User: An exposed tryptophan stands out among the helices of this site, on a PIN domain nuclease from an Armatimonadota bacterium.

Target: MPVILLDTSVLVRERDTGDPYHSLTISCVRRLWQSQCSVCITTQSLIEYWSVATRPAEARGGLGLSPQTAIGDIEHFLNIHEFLEEPPGILQQWLSLVHRHQVRGKQVWDARLVAVMELLGIRHLLTFNKGDFLRYPSIFAWTPLETEEVLETIT

Starting minibinder: DEETRLMVALLDAIYALEWMIFELLEAIESGDGEDNEEKRKIIKFLKEISEILRDIKKELFRRRRRRQQ

Predicted complex (target, then binder):
């Protein structure tokens, strides 16, 4: 059974009905269920979602939501997706990645997500920012636009 | 395998229903209308349905994992 991890960029588009990729994102997740994939989220997906959700709407990518609304969103994501607890060993895994790949600045958060995926043995990341993950050969990052192509290889 | 097809269809339906309930609750709770007893009853009812769907989904996940062992 393939396990697909959702990052924040996907969660935002699931939630934001006005996003031009909203319908594509919902359709992708439904296709994954129909193909017997496990659709999962982790602590980092939710923490980063909170950051985007509560950012002012004038800011790039912000949803302008109150903290109270964001709590409800987190509860909803926990209801509809499988939640994966973070494993032990993240610090050492992450340090190895950021050193090996010479990771800088805010890119450390992408490296942290990859560290969690490596420790959990998860190869698939569904994201709208796949370019940020191409440097990590241990995982396959792909966008909802590629859903049918990816499903052909894993089913 | 017809049991697998049924589990897949149920999980897909629950996903769609959970988003429909979420959007309904958001519309009701964000509306300008007065907070009244009927509105509170509808909100409570929708949340109860969502809890039932969540419990069904958890059972379906348990069954899927057992079948793959």

How do they meet?

Advisor: All structures and outcomes here are computed, not measured. The binder's first helix runs past that tryptophan, the target's Trp33, toward its Arg15, while the second helix lies near the target's Asn79 and Ile80. Each mutant carries swaps in the binder and is compared with the best design so far, the reference.

User: Does Leu25→Tyr make the association less stable?

Advisor: Yes, it is predicted to be less stable. Leu25, in the first helix, has no steady target contact, yet the mutant has no reliable docked position. The contacts don't explain why.

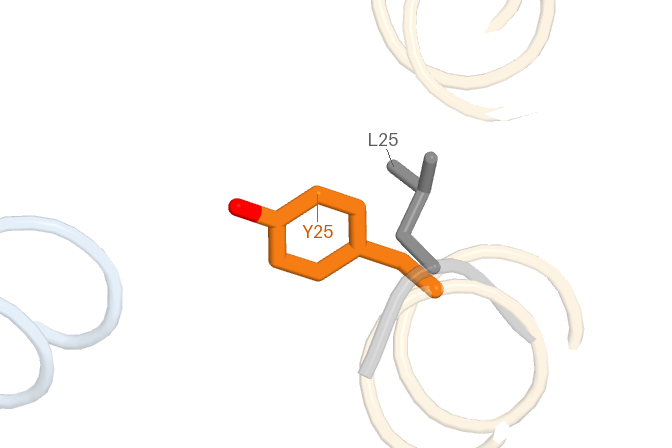
Leu25→Tyr, with no target residue close enough to draw; close-ups show old side chains gray, new ones orange and target residues blue. Here and below, any dashes link polar atoms that lie close in one sampled model; the text goes by what most predictions agree on, which may be fewer bonds.

User: Gain, loss or wash for Trp19→Ile/Phe61→Lys?

Advisor: A predicted gain, and the new reference. In the first helix, Trp19 touches the target's Glu14, Arg15, Ile26, His76, Phe77 and Ile80; isoleucine keeps only Glu14 and Ile26. In the second, Lys61 keeps the target's Trp33 but drops Glu82. Binder Glu23 gains a hydrogen bond to target His22. Less bulk may let the helix settle, but neither swap can be credited alone.

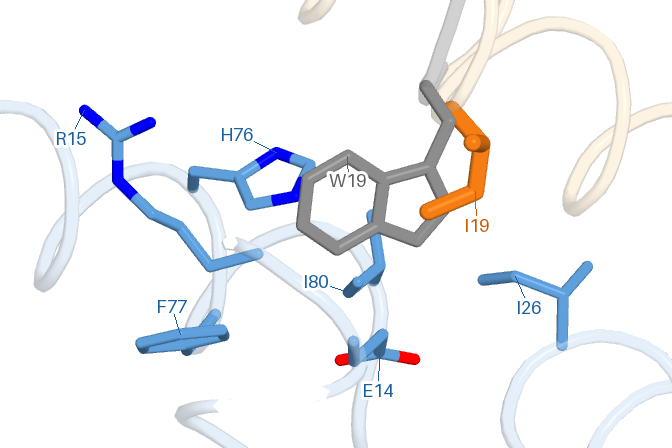
Trp19→Ile beside the target's Glu14, Ile26 and Phe77.

User: Does Tyr15→Leu weaken the interaction?

Advisor: Yes, sharply, in the prediction. Binder Tyr15 hydrogen-bonds to the target's Glu14 and nestles against its Ile26, Val29, Arg30, Trp33 and Ile80. Leucine yields no convincing complex, probably because it lacks the ring and hydroxyl.

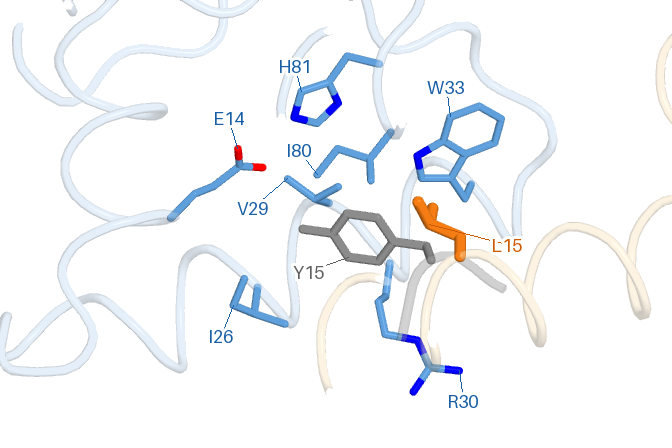
Tyr15→Leu among the target's Glu14, Ile26 and Trp33.

User: Does Glu23→Tyr reduce affinity?

Advisor: Yes, predicted affinity falls greatly. Glu23 touches the target's Thr17 and hydrogen-bonds to its His22. With tyrosine the placement becomes uncertain; the ring may crowd this polar spot.

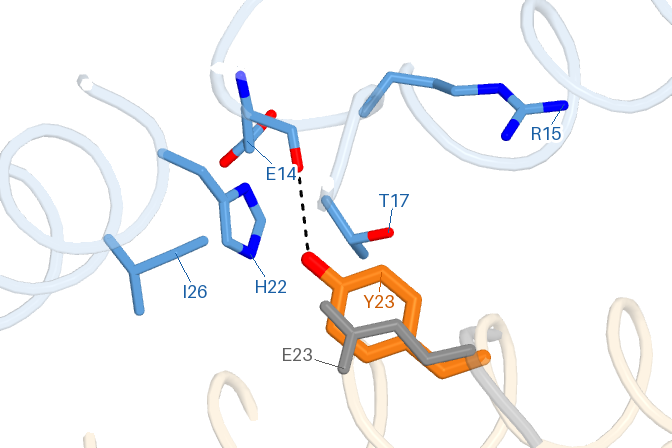
Glu23→Tyr near the target's Thr17 and His22.

User: Good or bad for binding: Glu18→Gln/Glu26→Lys?

Advisor: Bad, as modelled. In the first helix, Gln18 still touches the target's Ile80, and its hydrogen bond goes to the backbone of Asn79. Lys26 trades a salt bridge with target Arg15 for a backbone hydrogen bond, putting like charges together. Repulsion is plausible, though either swap could be responsible.

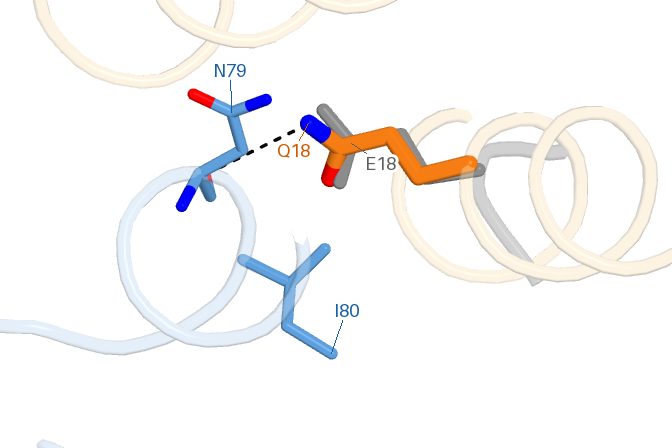
Glu18→Gln beside the target's Asn79 and Ile80.

User: Is the association less stable with Glu18→Leu/Arg54→Lys?

Advisor: Yes, much less, by prediction, with no dependable arrangement. Leucine cannot make Glu18's hydrogen bond to target Asn79, which Arg54 also touches from the second helix. Their separate effects are unknown.

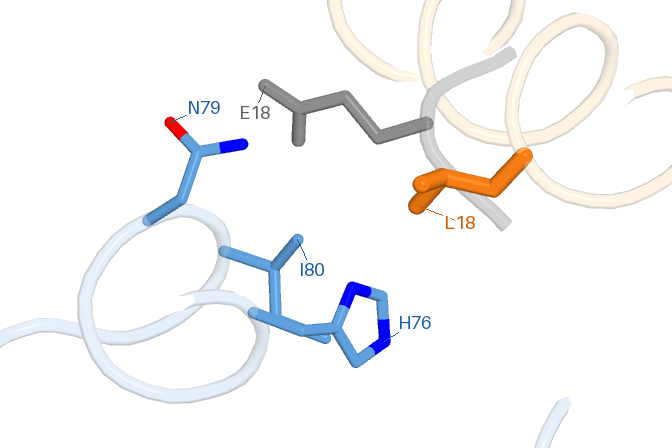
Glu18→Leu, laid onto the earlier pose, near the target's His76, Asn79 and Ile80.

User: Quick check on Arg64→Lys: gain, loss or wash?

Advisor: A computed loss. Late in the second helix, Arg64 rests against the target's Met1, whereas lysine only grazes Met1 and Gln36. Arginine's longer reach and flat tip may matter.

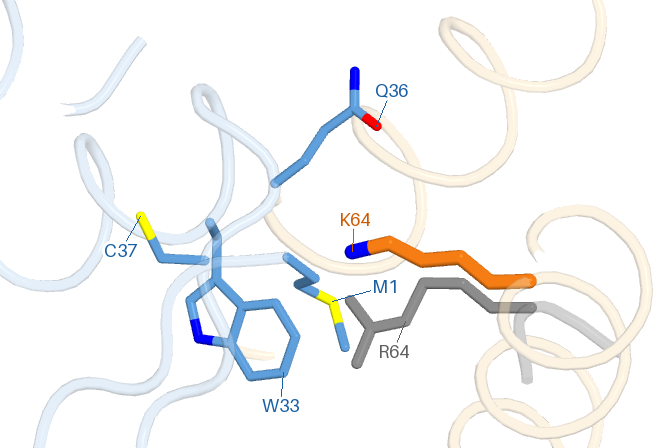
Arg64→Lys near the target's Met1 and Gln36.

User: Is the interaction weakened by Asp12→Ala?

Advisor: No, it is predicted to tighten, and this becomes the reference. Asp12 forms a salt bridge with the target's Arg30 and a hydrogen bond with its Gln34; alanine just touches Gln34. The contacts don't explain the gain, though alanine favors helices and costs less to strip of water.

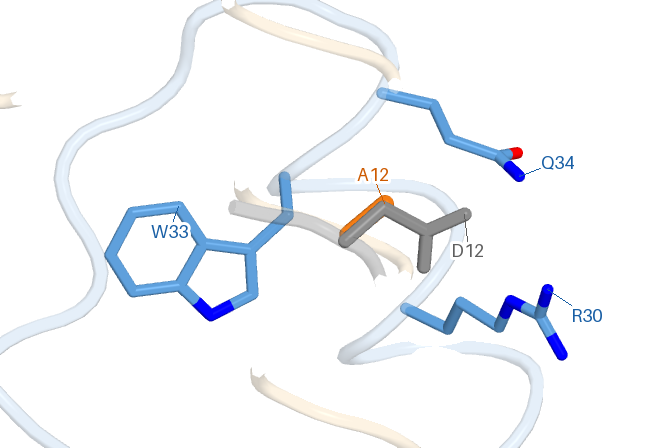
Asp12→Ala beside the target's Arg30, Trp33 and Gln34.

User: Does Phe22→Met/Lys57→Glu lower affinity?

Advisor: Yes, expected affinity drops steeply, and docking becomes uncertain. Binder Phe22 lies against the target's Arg15 and His76, while Lys57, in the second helix, hydrogen-bonds to the target's Asn79 backbone. Losing the ring, the donor or both could account for it.

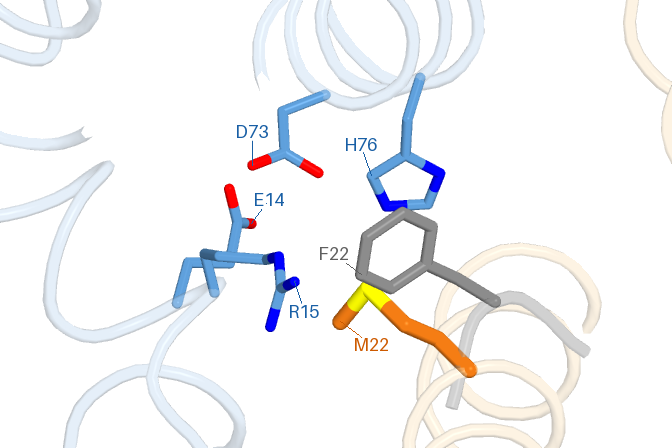
Phe22→Met near the target's Arg15 and His76.

User: Is Ala12→Phe/Arg64→Tyr good or bad for binding?

Advisor: Very bad, the prediction says. Ala12 touches the target's Gln34 and Arg64 its Met1; with rings at both positions, no trustworthy complex emerges. Crowding is possible at either.

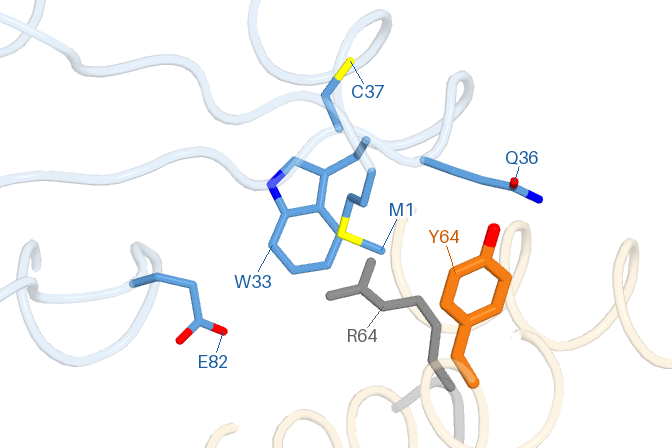
Arg64→Tyr near the target's Met1, Trp33 and Glu82.

User: Does Tyr15→His destabilize the association?

Advisor: Yes, severely, as computed. Histidine gives no reliable placement. Although aromatic and polar, it is probably too short to fill the space by the target's Val29 and Trp33 while reaching its Glu14.

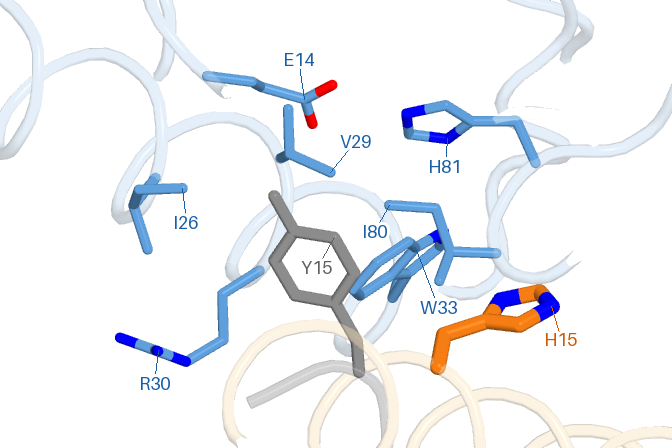
Tyr15→His among the target's Glu14, Val29 and Trp33.

User: Phe22→Lys/Arg54→Ala: gain, loss or wash?

Advisor: A large predicted loss. Lys22 keeps the target's His76 and gains a salt bridge with Asp73, but puts positive charge beside Arg15, where the ring sat. Binder position 54 only brushes target Asn79 before and after. That points toward position 22, without isolating it.

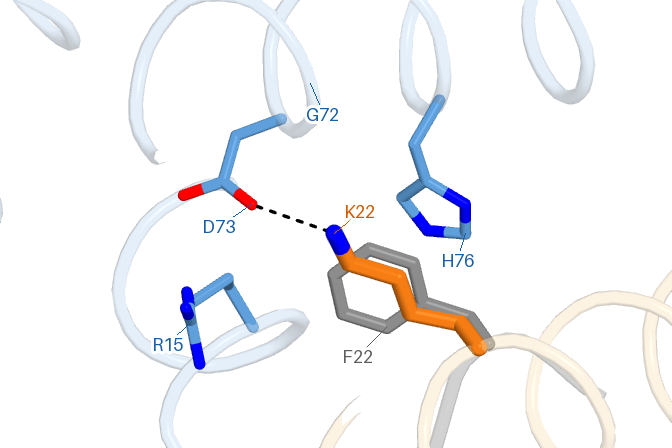
Phe22→Lys beside the target's Arg15, Asp73 and His76.

User: Does Glu18→Asn weaken the interaction?

Advisor: Yes, greatly, in the model, leaving no convincing fit. Glu18 hydrogen-bonds to the target's Asn79 and touches its Ile80. Asparagine is shorter and neutral, so reach, charge or both probably matter.

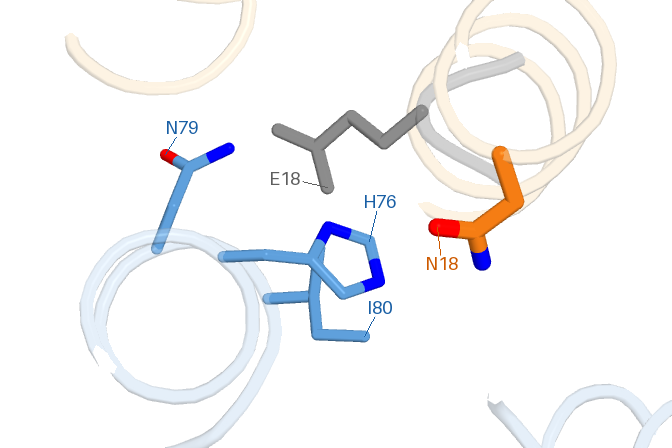
Glu18→Asn, laid onto the earlier pose, near the target's Asn79 and Ile80.

User: Is affinity reduced by Glu26→Asp?

Advisor: No, predicted affinity is about the same, so the reference stays. Both acids form a salt bridge with target Arg15, suggesting that charge matters more than length here.

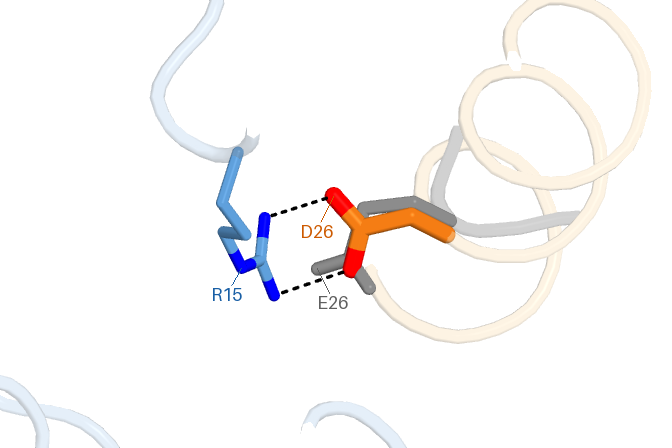
Glu26→Asp beside the target's Arg15.

User: Good or bad for binding: Leu11→Gln?

Advisor: Good, by prediction, and it becomes the reference. Glutamine keeps leucine's contact with the target's Trp33 and adds a hydrogen bond to its Ile80 backbone, which may anchor the first helix. The binder shifts, and its Glu18 gains a hydrogen bond to target His76.

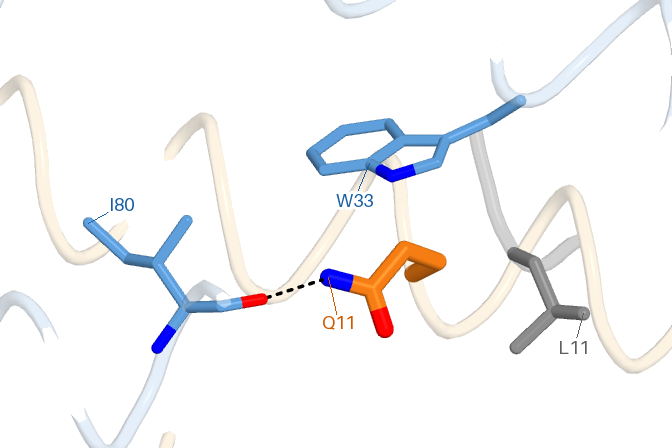
Leu11→Gln beside the target's Trp33 and Ile80.

User: Does Lys57→Arg make the association less stable?

Advisor: No, it is computed to be more stable, and arginine is carried forward. In the shifted arrangement Lys57 has no steady target contact. Arginine restores the hydrogen bond to the target's Asn79 backbone, probably through longer reach.

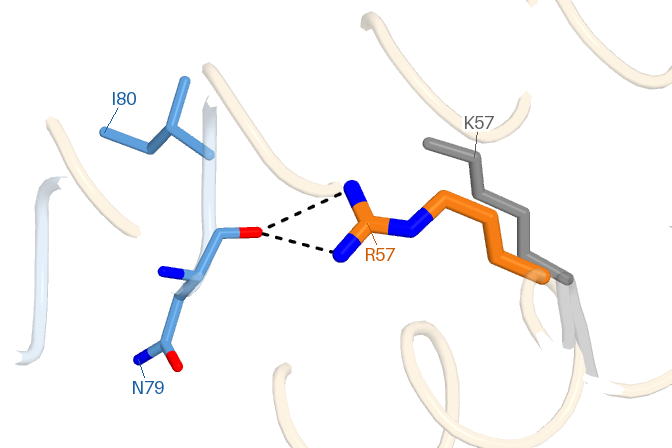
Lys57→Arg near the target's Asn79 and Ile80.

User: Gain, loss or wash for Arg57→Ser?

Advisor: A heavy modelled loss. Serine appears too short for that backbone bond. Binder Arg54 also loses its hydrogen bond to target Asn79, and binder Glu18 and Lys47 stop packing against target His76.

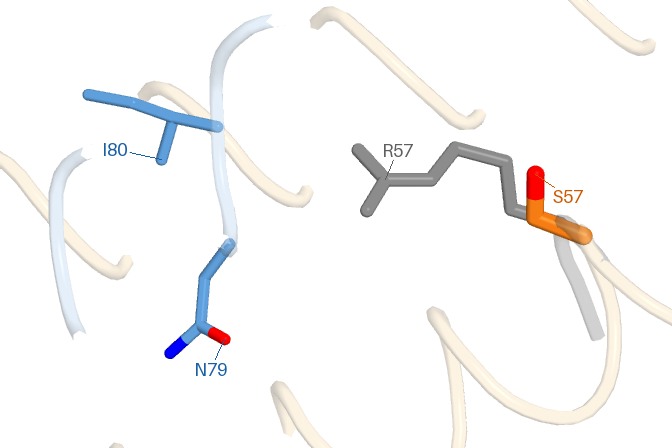
Arg57→Ser near the target's Asn79 and Ile80.

User: Does Glu29→Leu weaken the interaction?

Advisor: Yes, it is predicted to weaken greatly. Glu29, late in the first helix, forms a salt bridge with target Arg15; leucine makes no steady contact. The binder moves, and its Gln11 loses the bond to the target's Ile80 backbone, suggesting the salt bridge steadies the whole helix.

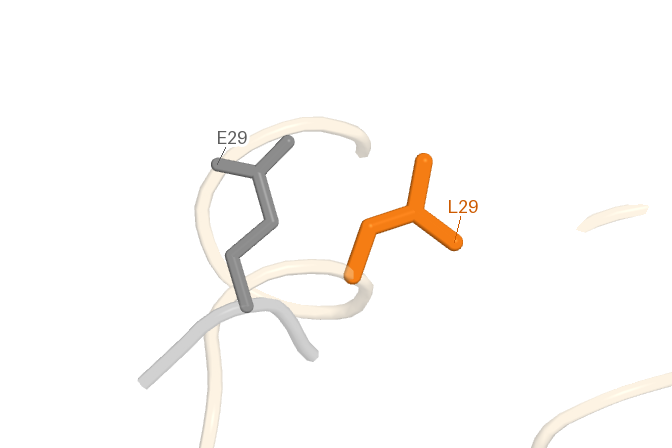
Glu29→Leu, with the old binder laid onto the new pose and no target residue close enough to draw.

User: Which design is best overall?

Advisor: The one carrying Leu11→Gln/Asp12→Ala/Trp19→Ile/Lys57→Arg/Phe61→Lys. It is predicted to bind far better than the start, with a confidently modelled interface.

Its sequence: DEETRLMVALQAAIYALEIMIFELLEAIESGDGEDNEEKRKIIKFLKEISEILRDIRKELKRRRRRRQQ

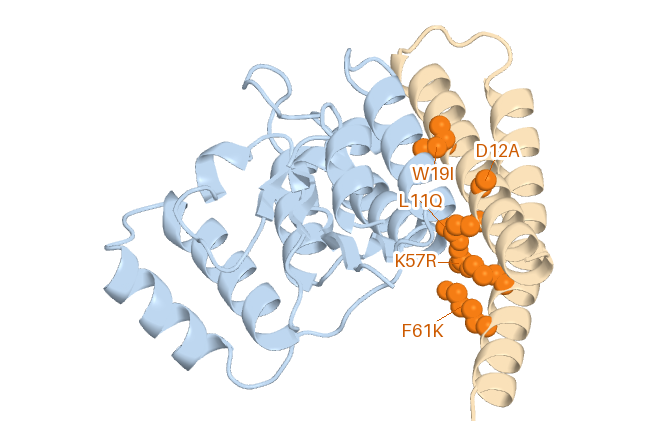
The final complex, with the target pale blue, the binder pale orange and side chains that differ from the start as orange spheres.

User: What does this target want from a binder?

Advisor: The predictions favor tyrosine at binder position 15, lying against the target's Trp33 and Ile26 and bonding to its Glu14. They favor long polar side chains around the target's Asn79 and Ile80: the binder's Gln11, Glu18 and Arg57. Target Arg15 suits acids, glutamate at binder position 29 and either acid at 26.

The binder also fares best with alanine at 12, glutamate at 23 and arginine at 64. Support for its Ile19, Phe22 and Lys61 comes only from paired swaps.

The predictions disfavor replacing the binder's Tyr15 with leucine or histidine, shortening positions 18 or 57, putting tyrosine at 23 or 25, and probably placing positive charge beside target Arg15.